# Reading a minibinder's interface with the GBF1 SEC7 domain

A methionine sits at the heart of this binding site, on a helix it shares with a tyrosine and a phenylalanine. It belongs to our target, the SEC7 domain of human Golgi-specific brefeldin A-resistance guanine nucleotide exchange factor 1 (GBF1). Every structure and binding outcome here is computed, and none is measured.

Target sequence: ELIEIKNKKKLLITGTEQFNQKPKKGIQFLQEKGLLTIPMDNTEVAQWLRENPRLDKKMIGEFVSDRKNIDLLESFVSTFSFQGLRLDEALRLYLEAFRLPGEAPVIQRLLEAFTERWMNCNGSPFANSDACFSLAYAVIMLNTDQHNHNVRKQNAPMTLEEFRKNLKGVNGGKDFEQDILEDMYHAIKNE

Starting binder: SKKDIEYMQMLARKFIIFYVKKLIKKLEEDPNFIKTQTAINFAENATNFIKKYNLDYDVKKLKKEFDEVLAKGSDVEKLISILKDVAKKLQ

Backbone model:
Amino acid sequence: ELIEIKNKKKLLITGTEQFNQKPKKGIQFLQEKGLLTIPMDNTEVAQWLRENPRLDKKMIGEFVSDRKNIDLLESFVSTFSFQGLRLDEALRLYLEAFRLPGEAPVIQRLLEAFTERWMNCNGSPFANSDACFSLAYAVIMLNTDQHNHNVRKQNAPMTLEEFRKNLKGVNGGKDFEQDILEDMYHAIKNE
Amino acid sequence: SKKDIEYMQMLARKFIIFYVKKLIKKLEEDPNFIKTQTAINFAENATNFIKKYNLDYDVKKLKKEFDEVLAKGSDVEKLISILKDVAKKLQ
């Protein structure tokens, strides 16, 4: 019993280390050892990615965003409960689970998946998916603008009025509720 | 680090391109949109982002072209051409 638990833990640590070097190899190792199913179960892997604090968040981001893993991305996003969360709060929860890759097509794909899930969880409160995506993107930009030391050295931080101005007309030709924008701005600024 | 600045520039480029494409679509659907304060606000916001994050685009030329076309409020095709150039060069 105790020896079996120690051996299983060793195998999980080894699989994690291999995932952190090359995600597919880590998955294959754990499958060969009977710790993940064959063929790959997207729900099982998505849960493993969420529950394992030893996984490299950059490698999680690269793996779930790989075009070959579209079904995995859907399963990964489905592990999040966004009901009742303001968009910026939900984004923080989502982006804490992996590192957002710097490539623009990958960012778009990850945020599209997020906005679809968040809108479904919260009764689709914005005009359309493009509105939600634009606001989510603006939140990511605001966070970087407010908290990245190198960006702050070169630029005055974005003000609430600049944030509002950047989002005028973005909600299907209308504006987002100003109290919501103000709450999001201050929550991000004060982090 | 230099990577952090490039990351912010990438975010800003994509945000501007997204907005510019929506503005082009709106102008194609409703040419009178060129006369609105909303069109002026979009042009100012795009110019300000390009300047704020030092995106590789000639801000002085862009501002001059926007100011001229929006002051006249009649040459929709010229405005669309400017917007397409912005989208192409920031890509």
């Amino acid at each position: 019993e105790l020896i079996e638990i120690k051996n299983k833990k060793k195998l999980l640590i080894t699989g994690t280390e291999q995932f952190n070097q090359k995600p597919k190899k880590g998955i294959q190792f754990l499958q060969e050892k009977g710790l993940l199913t064959i063929p790959m179960d997207n729900t099982e892997v998505a849960q493993w990615l969420r529950e394992n604090p030893r996984l490299d968040k950059k490698m999680i981001g690269e793996f779930v965003s790989d075009r070959k893993n579209i079904d995995l991305l859907e399963s990964f996003v489905s592990t999040f409960s966004f009901q009742g969360l303001r968009l910026d709060e939900a984004l923080r929860l989502y982006l804490e689970a992996f590192r957002l890759p710097g490539e623009a097509p990958v960012i778009q794909r990850l945020l599209e998946a997020f906005t679809e899930r968040w809108m479904n969880c919260n009764g689709s409160p914005f005009a359309n998916s493009d509105a939600c995506f634009s606001l989510a993107y603006a939140v990511i930009m605001l966070n970087t603008d407010q908290h990245n030391h190198n960006v702050r050295k070169q630029n005055a931080p974005m003000t609430l009025e600049e944030f509002r101005k950047n989002l005028k007309g973005v909600n299907g030709g209308k504006d987002f509720e100003q109290d919501i924008l103000e709450d999001m701005y201050h929550a991000i600024k004060n982090e | 680090s230099k990577k952090d600045i490039e990351y912010m520039q990438m975010l800003a480029r994509k945000f501007i391109i997204f907005y510019v494409k929506k503005l082009i679509k709106k102008l194609e659907e409703d040419p009178n949109f060129i006369k609105t304060q909303t069109a002026i606000n979009f042009a100012e916001n795009a110019t300000n982002f390009i300047k704020k994050y030092n995106l590789d685009y000639d801000v002085k030329k862009l501002k001059k072209e926007f100011d001229e076309v929006l002051a006249k409020g009649s040459d929709v095709e010229k405005l669309i051409s400017i917007l397409k150039d912005v989208a192409k060069k920031l890509q």

The binder has 91 residues and carries all the substitutions; residues numbered 100 or above, including that methionine, Met141, are the target's. Each mutant is made from and compared with the template, the best design so far. Substitutions carry forward only when their mutant becomes the template.

## Phe49 to Leu, Lys52 to His

On the binder's third helix, Phe49 rests against the target's Met141, Met158 and Asn166. Lys52 touches Asn155 and hydrogen-bonds to the Ala156 backbone.

Think of this pair as a predicted upgrade to binding; it becomes the template. Leu49 keeps only Asn166, while His52 takes over the Met158 contact. The smaller leucine may let the helix settle differently, but neither substitution is tested alone.

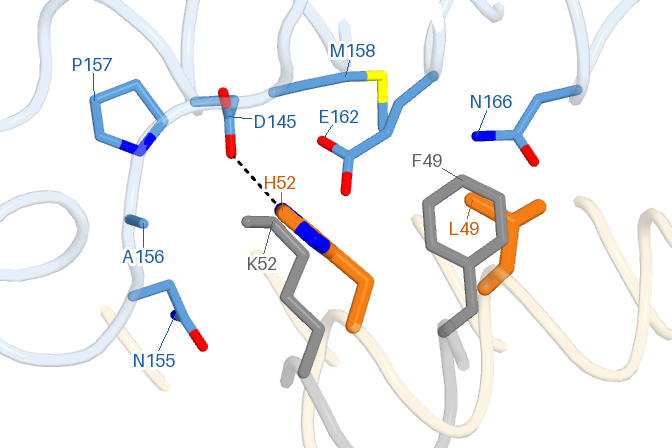
Lys52 to His and Phe49 to Leu near Met158 and Asn166, with old side chains gray, new ones orange and target residues blue. Only one of the repeated predictions is pictured each time, with dashes for its possible hydrogen bonds; the description keeps to bonds found in a majority of the models.

## Asn45 to Met, His52 to Tyr

Asn45, also on the third helix, hydrogen-bonds to the target backbone at Asn166 and Lys168. His52 leans on Met158.

With these substitutions in place, predicted binding falls. The binder cannot be placed reliably, so crowding by the larger side chains is only a guess.

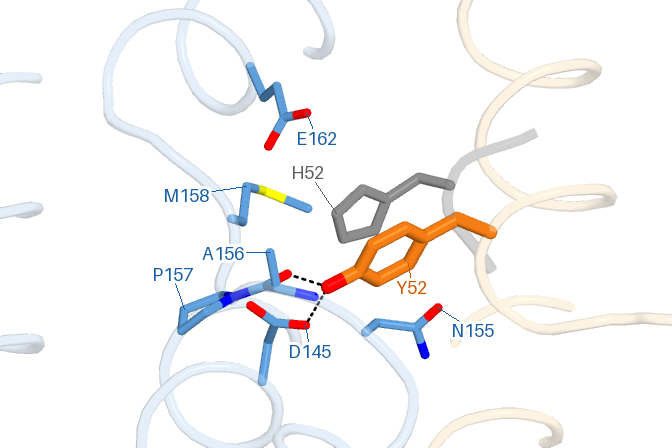
His52 to Tyr beside the target's Ala156, Met158 and Glu162.

## Ser1 to Tyr, Tyr7 to Asn, Met8 to Phe

Ser1's backbone hydrogen-bonds to Asn150. On the first helix, Tyr7 only grazes the target, whereas Met8 nestles among Met141, Thr144, Asp145 and Val151.

For this mutant, the modelled interface binds far worse, with no dependable pose. A rigid ring may not fit where flexible methionine does, though the other substitutions could contribute.

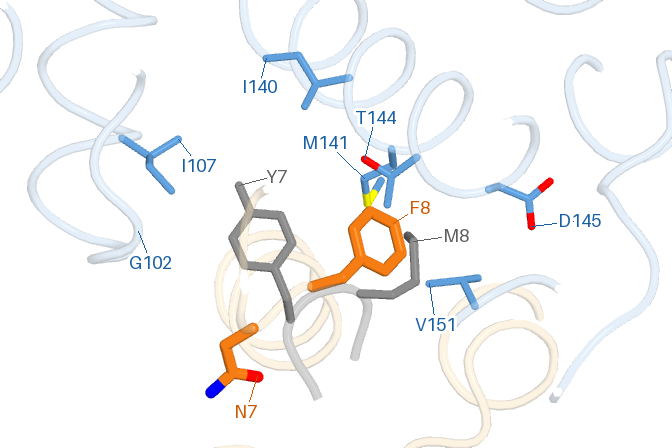
Met8 to Phe and Tyr7 to Asn near the target's Met141, Thr144 and Val151.

## Phe18 to Ile, Lys22 to Tyr

Farther along the first helix, Phe18 touches Phe133 and Lys22 forms a salt bridge with Asp130.

After both substitutions, predicted affinity holds, and the template stays. Ile18 still meets Phe133, while Tyr22 trades the salt bridge for contact with Gly172 and a hydrogen bond to the Gly173 backbone. Position 18 apparently needs no aromatic ring.

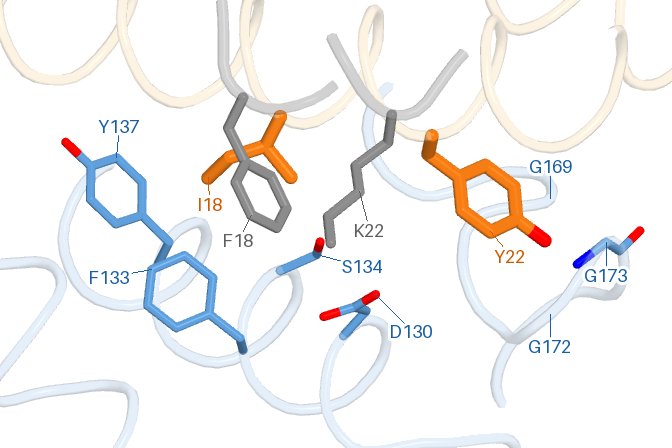
Phe18 to Ile and Lys22 to Tyr near the target's Asp130, Phe133 and Gly173.

## Phe15 to Met, Phe42 to Glu

Phe15 lies against Ser134, Tyr137 and Met141. Phe42, on the third helix, brushes Gly169 and Val170.

This mutant is predicted to bind the target about as well. Met15 keeps those partners and adds Ala138, while Glu42 stays marginal. Methionine is plausibly large and hydrophobic enough to stand in for the ring.

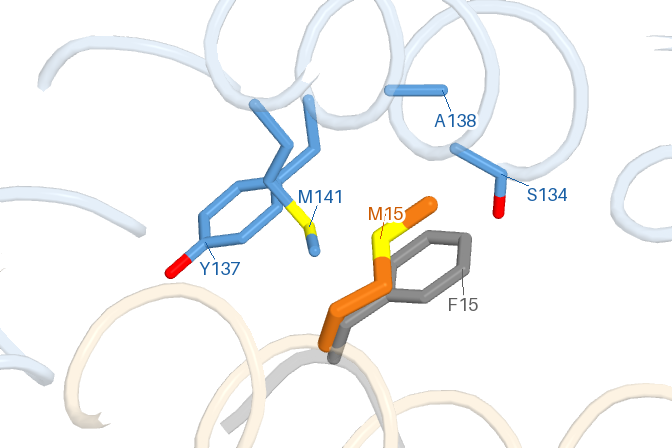
Phe15 to Met with the target's Ser134, Tyr137, Ala138 and Met141.

## Leu11 to Ser, Phe15 to Val, Thr38 to Tyr

Leu11 and Phe15, a helical turn apart, both cover Tyr137 and Met141. Thr38, on the third helix, touches Gly173.

Think of this trio as a large downgrade to predicted binding. No trustworthy pose emerges. Shrinking two central side chains probably strips away hydrophobic packing, although Tyr38 may also interfere.

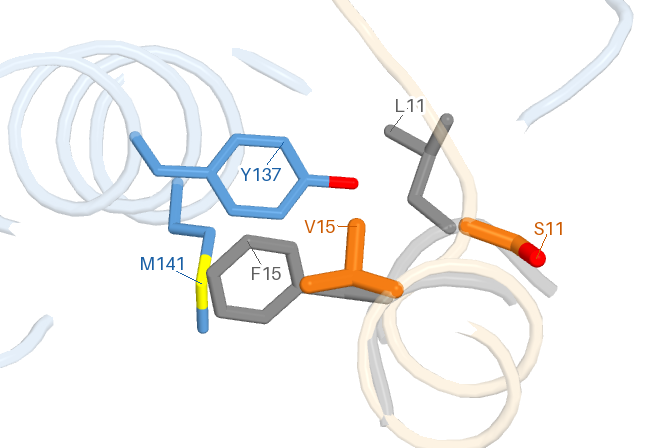
Phe15 to Val and Leu11 to Ser near the target's Tyr137 and Met141, with the old binder overlaid on the new pose.

## Lys22 to Ile, His52 to Ser

Lys22 pairs with Asp130, and His52 contacts Met158.

With isoleucine and serine in place, computed binding falls. Ile22 finds no lasting partner, and Ser52 hydrogen-bonds to Asn155 through its own backbone. Serine may be too short to reach Met158, and isoleucine offers nothing to a polar patch.

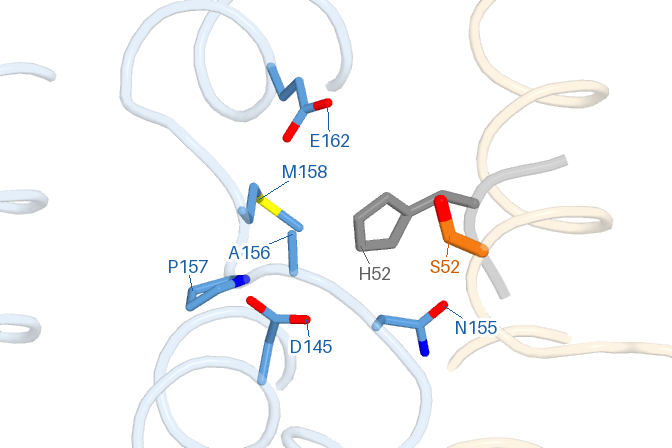
His52 to Ser beside the target's Asn155 and Met158.

## Met10 to His, Leu11 to Val

Met10 touches Ala104, while Leu11 sits on Tyr137 and Met141.

For this mutant, the interface is predicted to bind far worse, and its geometry is uncertain. Valine is shorter than leucine and less suited to a helix, while histidine brings polarity to a nonpolar contact. Either could be responsible.

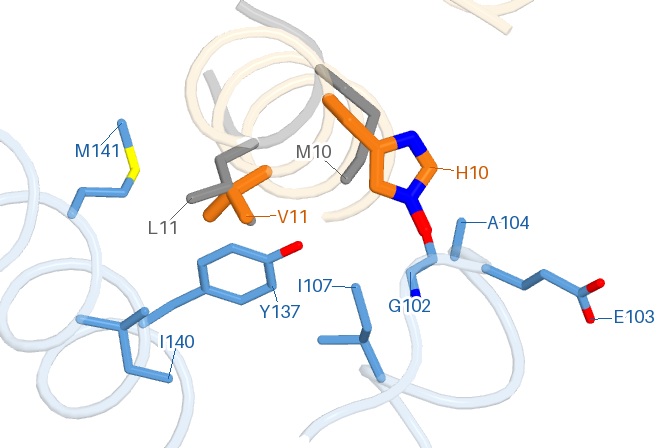
Leu11 to Val and Met10 to His near the target's Ala104, Tyr137 and Met141.

## Lys14 to Gly, Lys26 to Leu

Both lysines lie on the first helix. Lys14 touches Ala104, and Lys26 has no stable partner.

As a result of these substitutions, predicted affinity increases greatly, giving a new template. Gly14 hardly reaches the target and Leu26 makes no steady contact, but Met10 gains Gly102 and Glu103, and Asp4 hydrogen-bonds to Asn148. Less bulk or positive charge may let the helix seat better, though the contacts do not explain so large a gain.

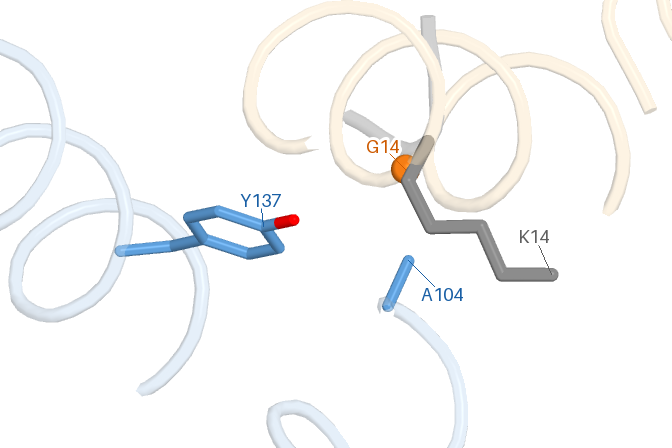
Lys14 to Gly near the target's Ala104 and Tyr137.

## Ser1 to Gly, Lys22 to Asn, Asn45 to Ala

All three original residues make polar contacts: Ser1 with Asn150, Lys22 with Asp130, and Asn45 with the Asn166 backbone.

This mutant is expected to bind about as well, leaving the template unchanged. The replacements only skim the target, while Ile5, Tyr7 and Phe15 gain packing. Exposed polar contacts compete with water, which may make them cheap to lose.

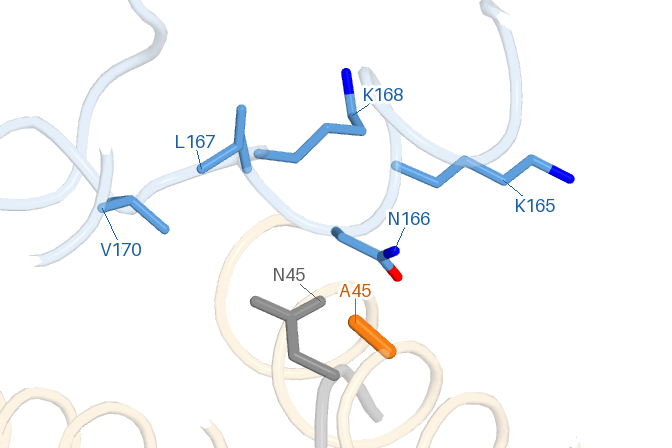
Asn45 to Ala near the target's Lys165, Asn166 and Lys168.

## Lys22 to Asn, Asn41 to Asp, His52 to Lys

Lys22 bridges to Asp130. On the third helix, Asn41 touches Lys168, and His52 meets Met158 and the Ala156 backbone.

Think of this set as a slight predicted upgrade, which carries forward. Asn22 hydrogen-bonds to Ser134, Asp41 puts a negative charge beside Lys168, and Lys52 keeps the Ala156 hydrogen bond while adding a salt bridge to Glu162. Better charge matching is a plausible reason.

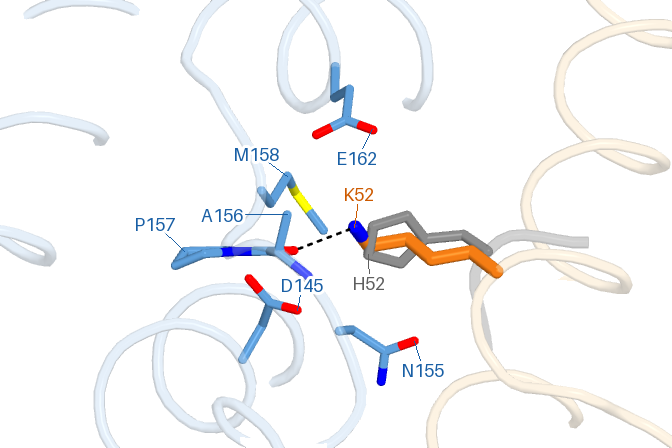
His52 to Lys beside the target's Ala156, Met158 and Glu162.

## Ala12 to Val, Asn32 to Asp, Lys64 to Glu

Ala12 just reaches Met141. Asn32 and Lys64, on the second and fourth helices, make no steady target contact.

With these three in place, modelled binding stays level, and none is kept. Val12 presses against Met141, but Asp41 loses Lys168, perhaps offsetting it. Neither new acid engages the target.

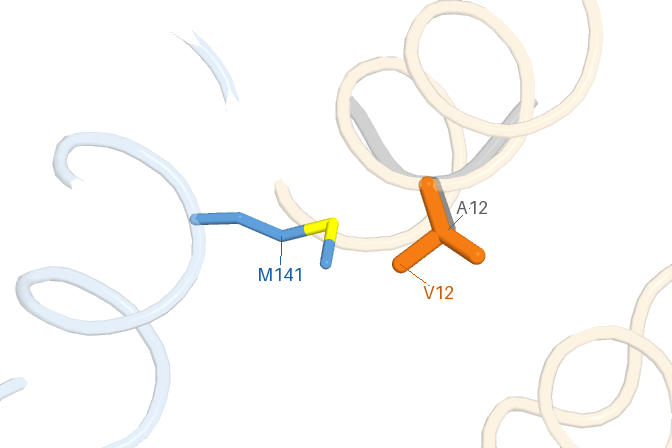
Ala12 to Val beside the target's Met141.

## Phe15 to Met, Phe42 to Gln, Lys52 to Asn

Phe15 now contacts Tyr137, Ala138, Met141 and Asn166. Phe42 touches Gly169, and Lys52 holds Ala156 and Glu162.

For this mutant, the computed interface binds worse. Met15 retains Tyr137 and Met141, and Gln42 hydrogen-bonds to the Gly169 backbone. Asn52 swaps lysine's partners for a backbone link to Lys153, and Asp4 loses Asn148 and Asn150. Since an earlier mutant tolerates Met15, suspicion leans toward position 52, without proof.

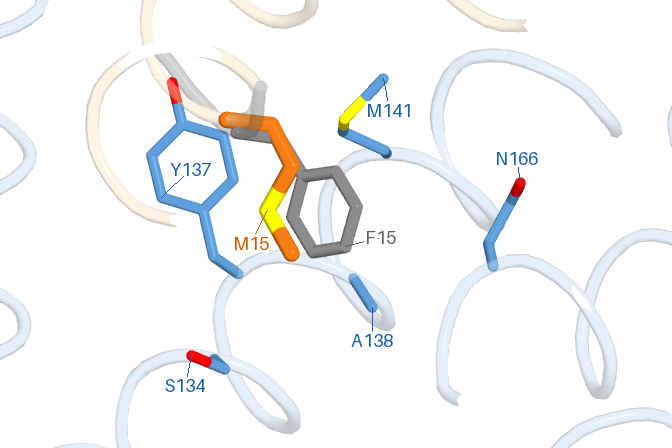
Phe15 to Met near the target's Tyr137, Met141 and Asn166.

## Met10 to Ser, Leu11 to Phe, Ala12 to Met

Met10 covers Gly102, Ala104 and Ile107. Leu11 fits among Tyr137, Ile140, Met141 and Thr144, with Ala12 at the edge of Met141.

As a result of these substitutions, predicted affinity decreases sharply. Yet contacts appear: Ser10 hydrogen-bonds to the Gly102 backbone, Phe11 reaches Leu100 and Ile107, and Met12 meets Met141 and Thr144. Meanwhile Ile5 loses Val151 and Gln154, suggesting that central bulk displaces the helix. Losing Met10's packing may also cost. New contacts need not mean a better fit.

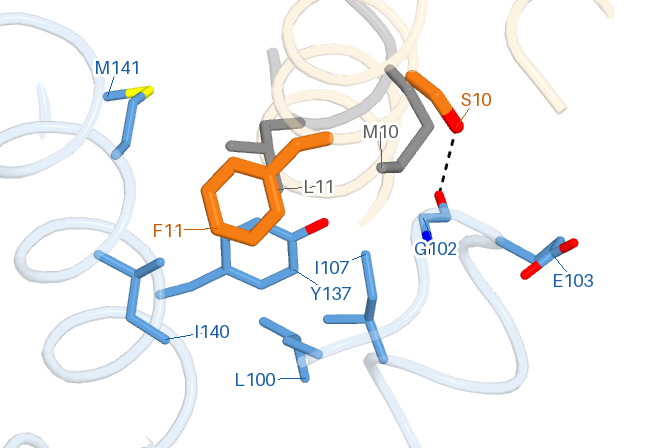
Leu11 to Phe and Met10 to Ser near the target's Gly102, Ile107 and Tyr137.

## Ser1 to Gly, Phe18 to Ile, Asn45 to Ala

Ser1 hydrogen-bonds to Asn150, Phe18 lies against Asp130 and Phe133, and Asn45 now bonds to the Lys165 backbone.

This mutant is predicted to bind slightly better and becomes the template. Gly1 loosens from Asn150, Ile18 meets Phe133 and Tyr137, and Ala45 touches Asn166. A more hydrophobic setting for residue 18 may help, as may alanine's preference for helices.

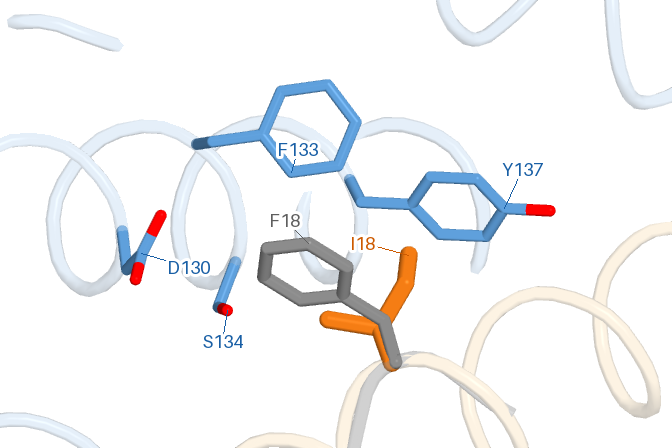
Phe18 to Ile near the target's Asp130, Phe133 and Tyr137.

## Ile5 to Gly, Glu44 to Asp

Ile5, early in the first helix, touches Val151 and Gln154. Glu44, on the third, has no consistent partner.

Think of this pair as neutral for predicted binding; the template stays. Gly5 gives up that packing, but new hydrogen bonds from Gly1 to Asn150 and from Tyr19 to the Lys165 backbone may compensate.

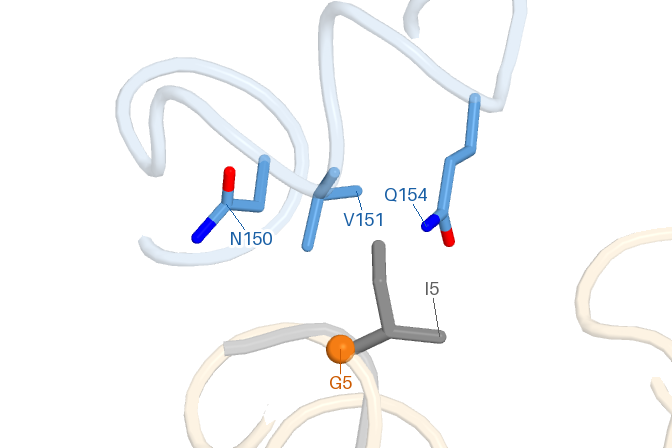
Ile5 to Gly with the target's Asn150, Val151 and Gln154.

## Asn22 to His, Thr38 to His

Asn22 hydrogen-bonds to Ser134, while Thr38 now lacks a steady contact.

With both histidines in place, expected binding stays level, and neither is kept. His22 retains Ser134 and touches Asp130, and His38 hydrogen-bonds to the Gly173 backbone. These peripheral gains may merely repay the cost of displacing water.

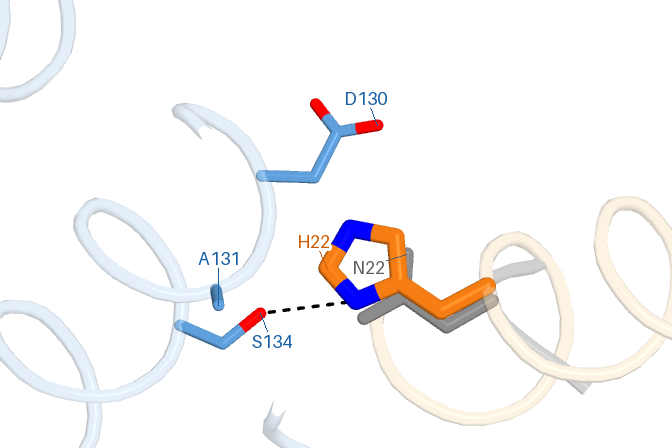
Asn22 to His with the target's Asp130, Ala131 and Ser134.

## Ala12 to Val, Tyr19 to Leu

On the first helix, Ala12 grazes Met141 and Tyr19 rests on Val170.

For this mutant, the modelled interface binds better, and both substitutions are kept. Val12 meets Met141, while Leu19 scarcely touches the target. Ile18 gains Ser134, and Phe42 takes up Val170. Val12 brings no gain in an earlier combination, so removing the tyrosine ring may help its neighbors settle, alone or together with valine.

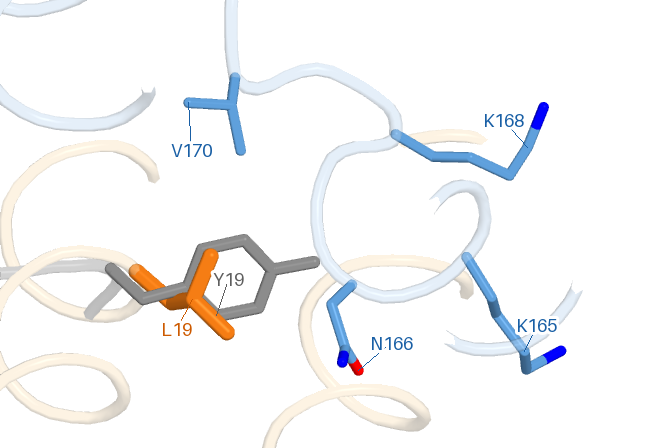
Tyr19 to Leu near the target's Asn166 and Val170.

## The resulting design

That last mutant is the best overall, predicted to bind far better than the start and with a confidently modelled interface. It carries Gly1, Val12, Gly14, Ile18, Leu19, Asn22, Leu26, Asp41, Ala45 and Leu49, with position 52 back to lysine.

Final sequence: GKKDIEYMQMLVRGFIIILVKNLIKLLEEDPNFIKTQTAIDFAEAATNLIKKYNLDYDVKKLKKEFDEVLAKGSDVEKLISILKDVAKKLQ

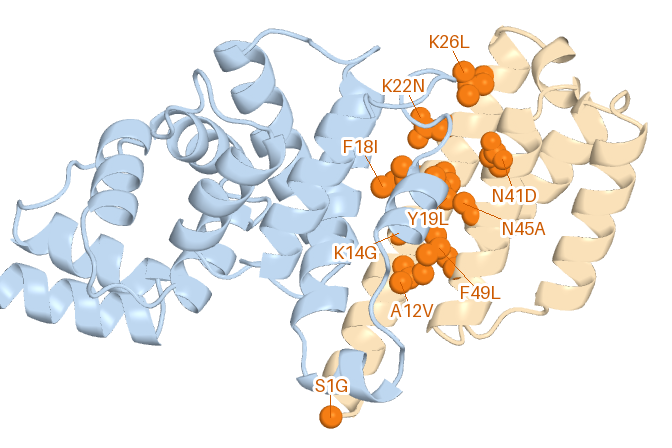
The final complex, with the target pale blue, the binder pale orange and side chains that differ from the start as orange spheres.

## What this target wants

The predictions favor a closely fitted hydrophobic face on the binder's first helix. Met8, Leu11 and Phe15 surround the target's Met141, with Val12 alongside. Met10 covers Ala104 and Ile107, and Ile18 meets Phe133 and Tyr137. Position 15 appears to need a large nonpolar side chain. The largest gain comes with glycine at 14 and leucine at 26 together replacing lysines.

Around that core, the predictions favor polar partners: Asp4 for the target's Asn150, Asn22 for Ser134, Asp41 for Lys168, Tyr53 for Asp145, and a long, positive Lys52 for Glu162. Positions 1 and 5 appear more forgiving.

Above all, they argue against reshaping positions 8, 10 and 11, since every mutant that does so fares far worse, though always with several substitutions at once. Serine, asparagine and tyrosine at 52 appear only in mutants predicted to bind worse, and extra hydrogen bonds at the rim are no reliable route to improvement.